Side-chain preferences of a minibinder against a DUF3145 protein

A histidine, flanked on its helix by a proline and a phenylalanine, lay at the centre of the site addressed on the DUF3145 domain-containing protein from Actinomycetes. All structures and binding effects described here were model predictions, and experiments might show otherwise.

The target sequence was: MVAMSPTARELSSGSSSFAVPGKLAVLACPPALCPHLEFTVSGVLSSPVSLTWTAQPGMPGFLFAGLEWRASPATAGRVASALRRLGHVTFETVEGPSPGCDAERYSYTPELGLHRAAIAANGDVVVGEAALRALLERGEARETLSRGLHRLLGTAWDDVLEPLRRGAHGAPVTWLRRTG

The 94-residue starting minibinder was: SKKLEKEMKKFNKKYLKRMIKSLKAILKGDEKSLELLGISSDLSKEEKKEALKEIKKIILDDFPDVLEDGKEEFKKYTPKEYEEVMKLLDKLKN

Backbone model:
């Protein structure tokens, strides 16, 4: 059994599914990991990815890069899963809606871990009914209702990420084009 | 497509060559090597040592898994670079 090399993974060319827009913002990457990150993402997207790295003013010594693509649904989730394994990179990835699936945002920091949320068309985080019911059913024995709501909304991630998002403003974005 | 396959092979070779440069820089640790690794020349000697140690740790945490994931492709199409990376990585672990 041959392990799939990152370079052998192919972008879905939209056989019977939709191609949806996706974005990756690498908000803070140690310079030493930039080649690893490009290699990892290239494997998920089954396409060479060479990013334009710029200084991240919100975290001196770290670099920012942006990437956009169109690919099959769930690609952003696979990118997030692969990049969290590196463990030292702060990133956000967003994918547009597809049949049966809302738009999604994945936010990761080494300190906080991964926050995954559905996103409304206006950019708001959407909290699902099941998550709200689970929070109410647990009561306040573990956490206050307010703390639970902040966790579901991803408040801690927003607090950490906002300076990095602002620091990346105006930085170049790589657009991954498909041939054919 | 055949064009995409050629581009991916070229990309993979470039990746391994970049990692060879990084691993050699970590092992050498001189001022030029520190610059290549993104370590500021403005840092103190002690700060530079600590930064290099952290980069070494990051590489050792992540790189073996990347090499294992791509092993068959690297061995088939870029065997020289793969062997060099494996040798350098072994030196770094010791």
């Amino acid at each position: 059994m041959v392990a799939m090399s990152p370079t052998a993974r192919e972008l879905s060319s939209g056989s019977s599914s939709f191609a949806v827009p996706g974005k990756l913002a690498v908000l803070a990457c140690p310079p030493a990991l930039c080649p690893h990150l490009e290699f990892t993402v290239s494997g998920v997207l089954s396409s060479p990815v060479s990013l334009t790295w710029t200084a991240q003013p919100g975290m001196p010594g770290f670099l920012f890069a942006g990437l956009e693509w169109r690919a099959s649904p769930a690609t952003a989730g696979r990118v997030a899963s692969a990049l969290r394994r590196l463990g030292h990179v702060t990133f956000e990835t967003v994918e547009g809606p597809s049949p049966g699936c809302d738009a999604e945002r994945y936010s990761y920091t080494p300190e906080l871990g991964l926050h995954r949320a559905a996103i409304a068309a206006n950019g708001d985080v959407v909290v699902g009914e099941a998550a709200l019911r689970a929070l109410l059913e647990r009561g306040e024995a573990r956490e206050t209702l307010s703390r639970g709501l902040h966790r579901l909304l991803g408040t801690a991630w927003d607090d950490v990420l906002e300076p990095l998002r602002r620091g990346a403003h105006g930085a170049p974005v790589t657009w991954l084009r498909r041939t054919g | 497509s055949k064009k995409l396959e050629k581009e991916m092979k070229k990309f993979n070779k470039k990746y391994l060559k970049r990692m060879i440069k990084s691993l050699k820089a970590i092992l050498k640790g001189d001022e030029k090597s520190l610059e290549l690794l993104g370590i500021s020349s403005d840092l103190s000697k002690e700060e530079k040592k600590e930064a290099l140690k952290e980069i070494k740790k990051i590489i050792l945490d992540d790189f073996p898994d990347v090499l294992e994931d791509g092993k068959e492709e690297f061995k088939k199409y870029t065997p020289k670079e793969y062997e060099e990376v494996m040798k350098l990585l072994d030196k770094l672990k010791n």

Binder helix 1 lay against that histidine, target H36, and its neighbours P35 and F39, extending to the target loop around P48. Binder helix 3 also met H36 and reached target R85, L86 and H88. Each design carried mutations in the parent, the best-ranked binder so far.

The first design combined Y15W and F63R. Binder Y15 had rested on target P35, H36 and F39 and hydrogen-bonded to H36, which F63 also touched. Predicted affinity fell sharply, and no reliable binding pose emerged. Crowding by tryptophan or burial of arginine's charge could have been responsible.

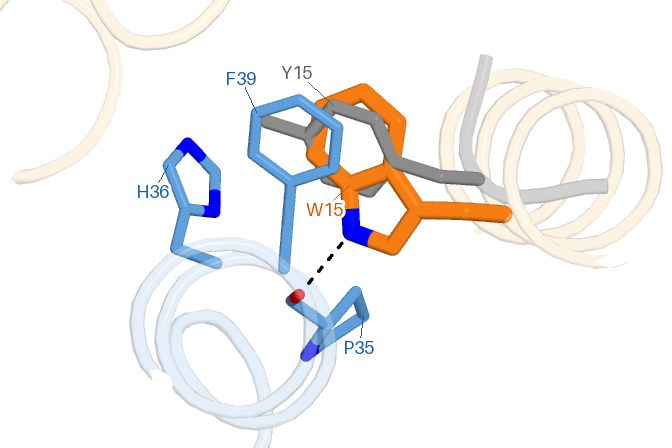
Y15W is shown with the old side chain in gray, the new one in orange, and target P35, H36 and F39 in blue. In every panel, a dashed line is a polar contact in that particular model; a bond that most other predictions lack is treated as absent in the text.

R18Q changed an arginine that touched target P35 and formed a salt bridge with E38, while E73Q changed a residue without lasting target contact. The ranking hardly moved. Q18 kept P35 but lost the salt bridge, suggesting that this charge pair was dispensable.

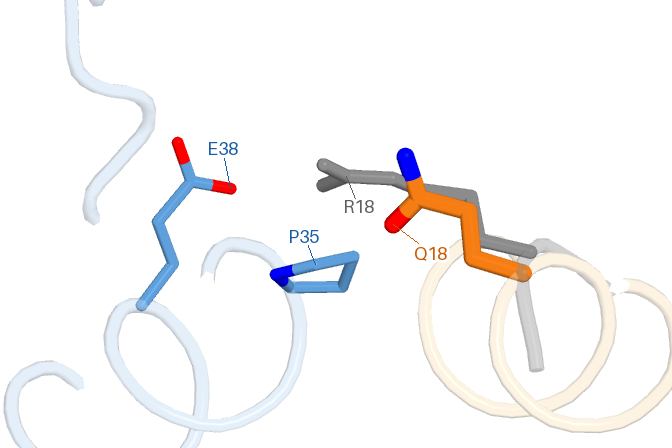
R18Q is shown beside target P35 and E38.

R18K, alone at the same position, left predicted affinity about level. Lysine, also long and positively charged, reproduced both of arginine's interactions.

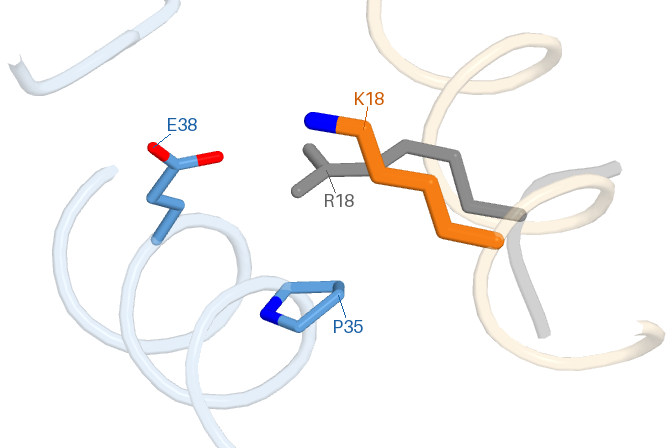
R18K is shown beside target P35 and E38.

R18H and F63Y altered the residues facing target P35 and E38, and target H36, respectively. This design ranked far worse and could not be placed confidently on the target, leaving no contacts from which to assign blame.

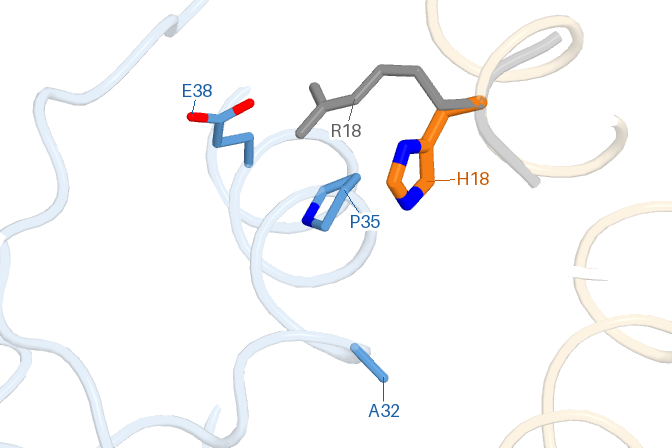
R18H appears with target A32, P35 and E38.

F63L replaced the ring against target H36 and was paired with the non-contacting E73Q. The modelled interface deteriorated. L63 only grazed H36, and since E73Q had been tolerated earlier, leucine was the likelier cause.

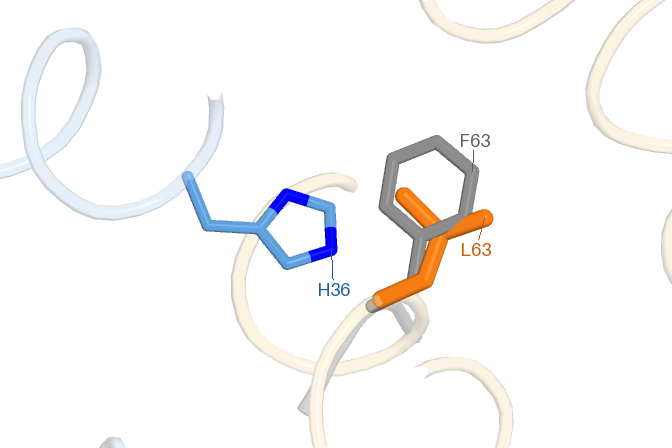
F63L appears with target H36.

In helix 1, M8L changed a methionine lying on target S47 and P48, and L27V a residue outside the interface. Together they were predicted to diminish binding. L8 retained both loop contacts, but binder M19 lost target H36 and binder I58 lost target P30, perhaps through a small shift that either mutation could have caused.

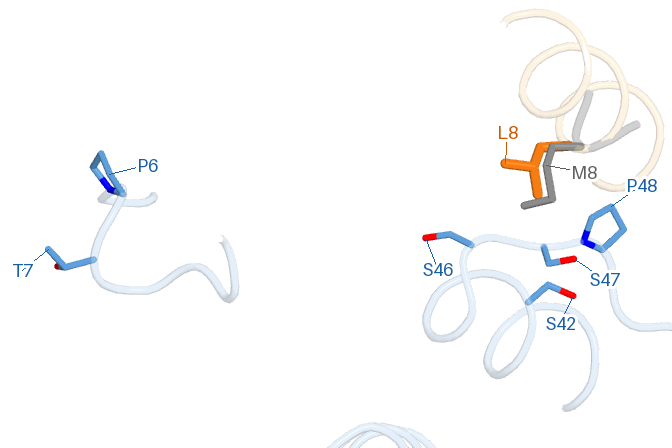
M8L is drawn among target P6, T7, S42, S46, S47 and P48.

D62N and F63Y changed helix 3 neighbours that had touched target L86 and H36, respectively. The design ranked alongside the parent. N62 contacted target L33, H36 and L86 and hydrogen-bonded to the L86 backbone, while Y63 bonded to the backbone of target A32. These gains may have been offset, as binder M19 lost H36 and binder D69 lost its salt bridge to target R85.

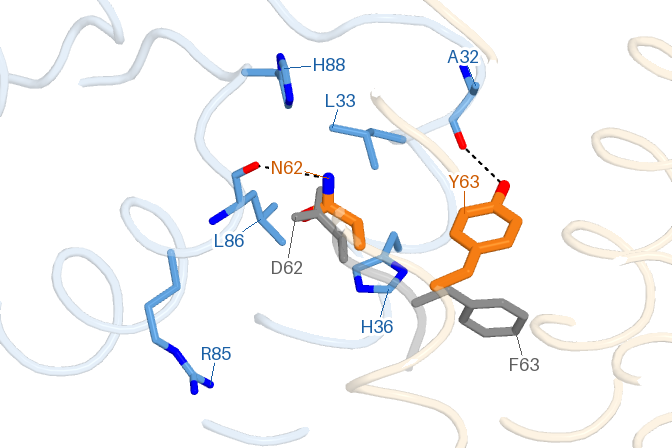
D62N and F63Y are drawn with target A32, L33, H36, R85, L86 and H88.

F11L was combined with D62S. Binder F11 had spanned target E38, F39, S42, P48 and V49, and D62 had leaned on target L86. Predicted affinity fell. Although S62 hydrogen-bonded to the L86 backbone, L11 reached only P48, so leucine probably underfilled the space between the target's helix and loop.

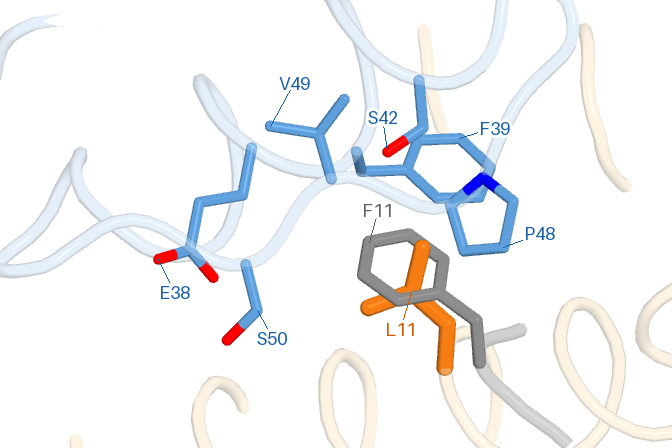
F11L is shown against target E38, F39, S42, P48, V49 and S50.

M19Y and V66W enlarged a methionine on target P35 and H36 and a valine on target F39. The modelled interface deteriorated markedly. Y19 kept its partners and added a hydrogen bond to the target A32 backbone, whereas W66 left F39 for target L33, H36 and L86, and binder D62 lost L86. The added bulk plausibly disturbed the fit, though neither mutation was isolated.

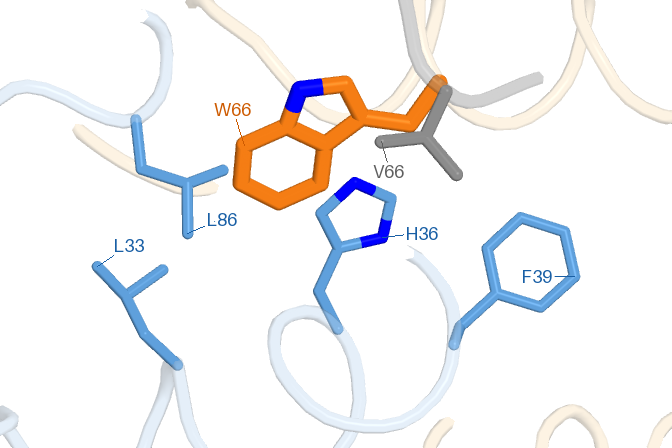
V66W appears with target L33, H36, F39 and L86.

F63L, at the contact with target H36, was next paired with E73S outside the interface. The design ranked worse. Here L63 did pack against H36, so the contacts did not explain the decline, but both pairings pointed to leucine as a poor substitute.

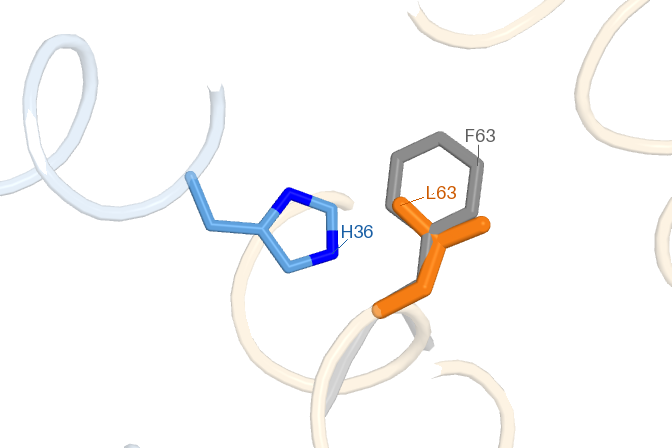
F63L is drawn beside target H36.

R18K and D62S together changed the arginine on target P35 and E38 and the aspartate on target L86. Predicted affinity rose, and this design became the parent. S62 touched L86 and hydrogen-bonded to its backbone, K18 made no persistent contact, and binder L4 gained target S47 and T179. Because R18K alone had been neutral, serine probably supplied the benefit, perhaps because a small, uncharged hydroxyl suited the leucine and its backbone better than a carboxylate.

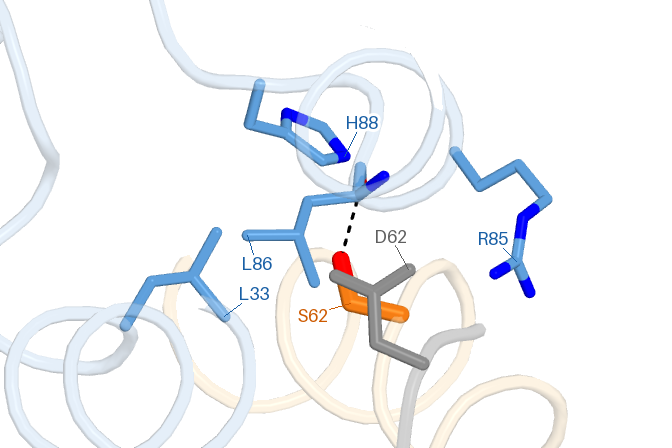
D62S is shown with target L33, R85, L86 and H88.

On this parent, F63S alone removed the ring that lay against target H36. The modelled interface improved, and the mutation was carried forward. S63 hydrogen-bonded to H36, binder K18 regained target P35 and E38, and binder M19 regained P35, although L4's new contacts disappeared. A compact polar partner apparently suited the histidine better than phenylalanine or leucine, and may have let helix 1 settle against P35.

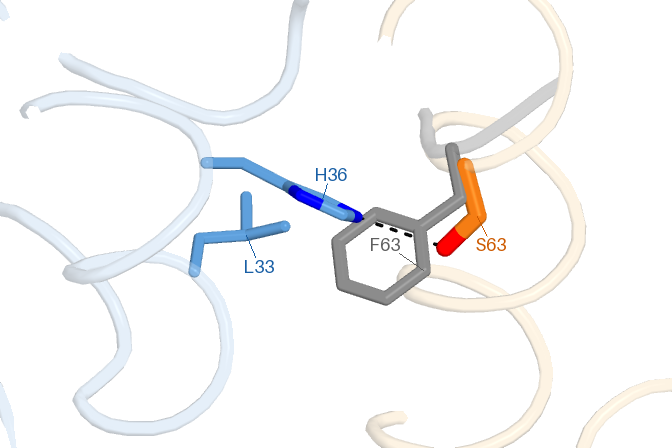
F63S is shown with target L33 and H36.

M8Q changed the methionine on target S47 and P48, and D65E lengthened an aspartate that just brushed target R85. Predicted binding was essentially unchanged, and the parent was retained. Q8 traded loop packing for a hydrogen bond to target S42, and E65 formed a salt bridge with R85. Such polar pairs may gain little where water competes for them.

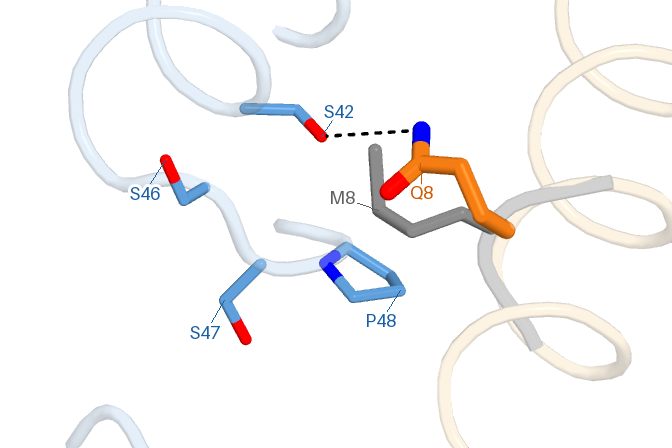
M8Q appears with target S42, S46, S47 and P48.

E7L replaced a glutamate in marginal contact with target P48. The design ranked about equal to the parent and was not kept. L7 lay against target T179, a contact probably too peripheral to matter.

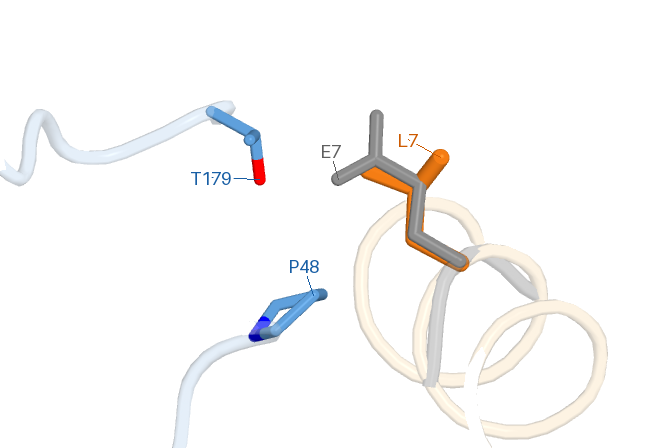
E7L appears with target P48 and T179.

I59M exchanged an isoleucine resting on target A32 for methionine. Predicted affinity held steady, so the parent stood. M59 covered the same alanine, suggesting that either hydrophobic side chain sufficed, although binder M19 lost target P35.

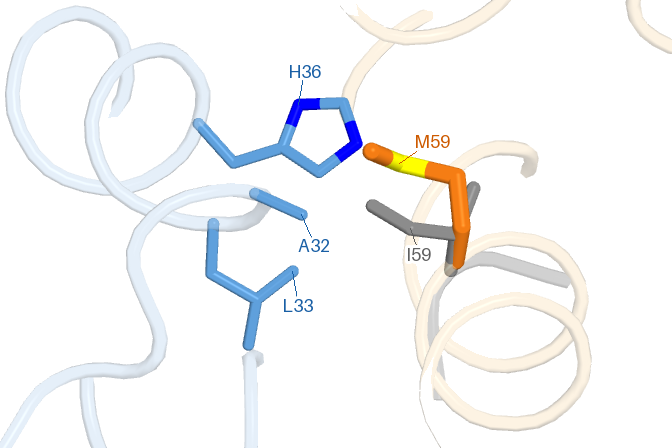
I59M is drawn with target A32, L33 and H36.

F11L and V66S reduced the ring between the target's helix and loop and the valine now touching target H36 and F39. The pair was predicted to diminish binding. L11 kept target F39, S42 and P48 but lost E38 and V49, S66 touched only F39, and binder K18 lost its salt bridge. Reduced hydrophobic packing was the likely cause, consistent with the earlier F11L design, though that mutation was never tested alone.

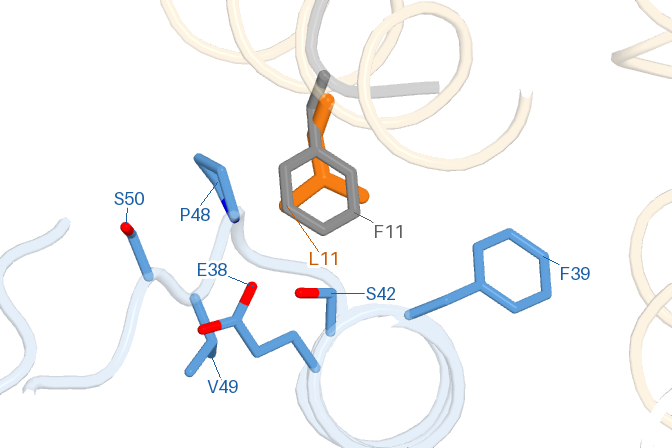
F11L is drawn among target E38, F39, S42, P48, V49 and S50.

The best design overall carried R18K, D62S and F63S, ranked far better than the start, and had a confidently modelled interface.

Its sequence was: SKKLEKEMKKFNKKYLKKMIKSLKAILKGDEKSLELLGISSDLSKEEKKEALKEIKKIILDSSPDVLEDGKEEFKKYTPKEYEEVMKLLDKLKN

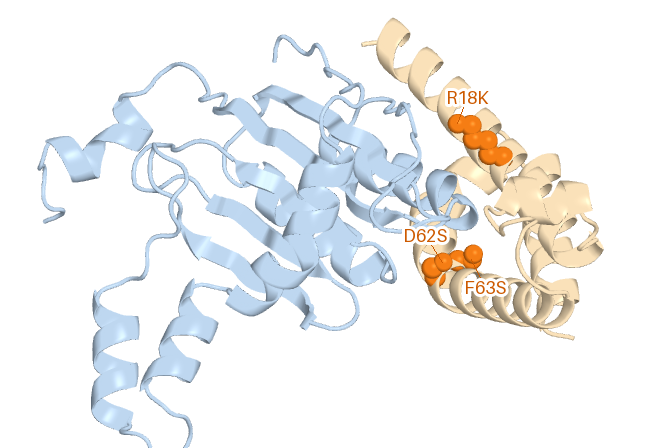
The final complex is shown with the target in pale blue, the binder in pale orange, and side chains that differ from the start as orange spheres.

Against this target, the predictions favored a hydrophobic face on binder helix 1 beside small polar residues on helix 3. In helix 1, aromatic F11 bridged the target's helix and loop, Y15 packed against and hydrogen-bonded to target H36, and M8 and M19 covered target P48 and P35, respectively. Position 18 accepted arginine, lysine or glutamine. In helix 3, hydrophobic I58, I59, V66 and F74 covered target A32, L33 and F39 between them, and D61 hydrogen-bonded to target H88. The clearest preference was for serine at binder position 63, partnering target H36. Serine also appeared favorable at 62, although its backbone hydrogen bond was not a steady feature of the final model.

The predictions argued against leucine at binder positions 11 and 63. On the weaker evidence of single paired designs, they also disfavored bulkier rings at 15, 19 and 66, arginine at 63, serine at 66, R18H with F63Y, and M8L with L27V. Extra contacts at the rim brought no clear gain in predicted affinity.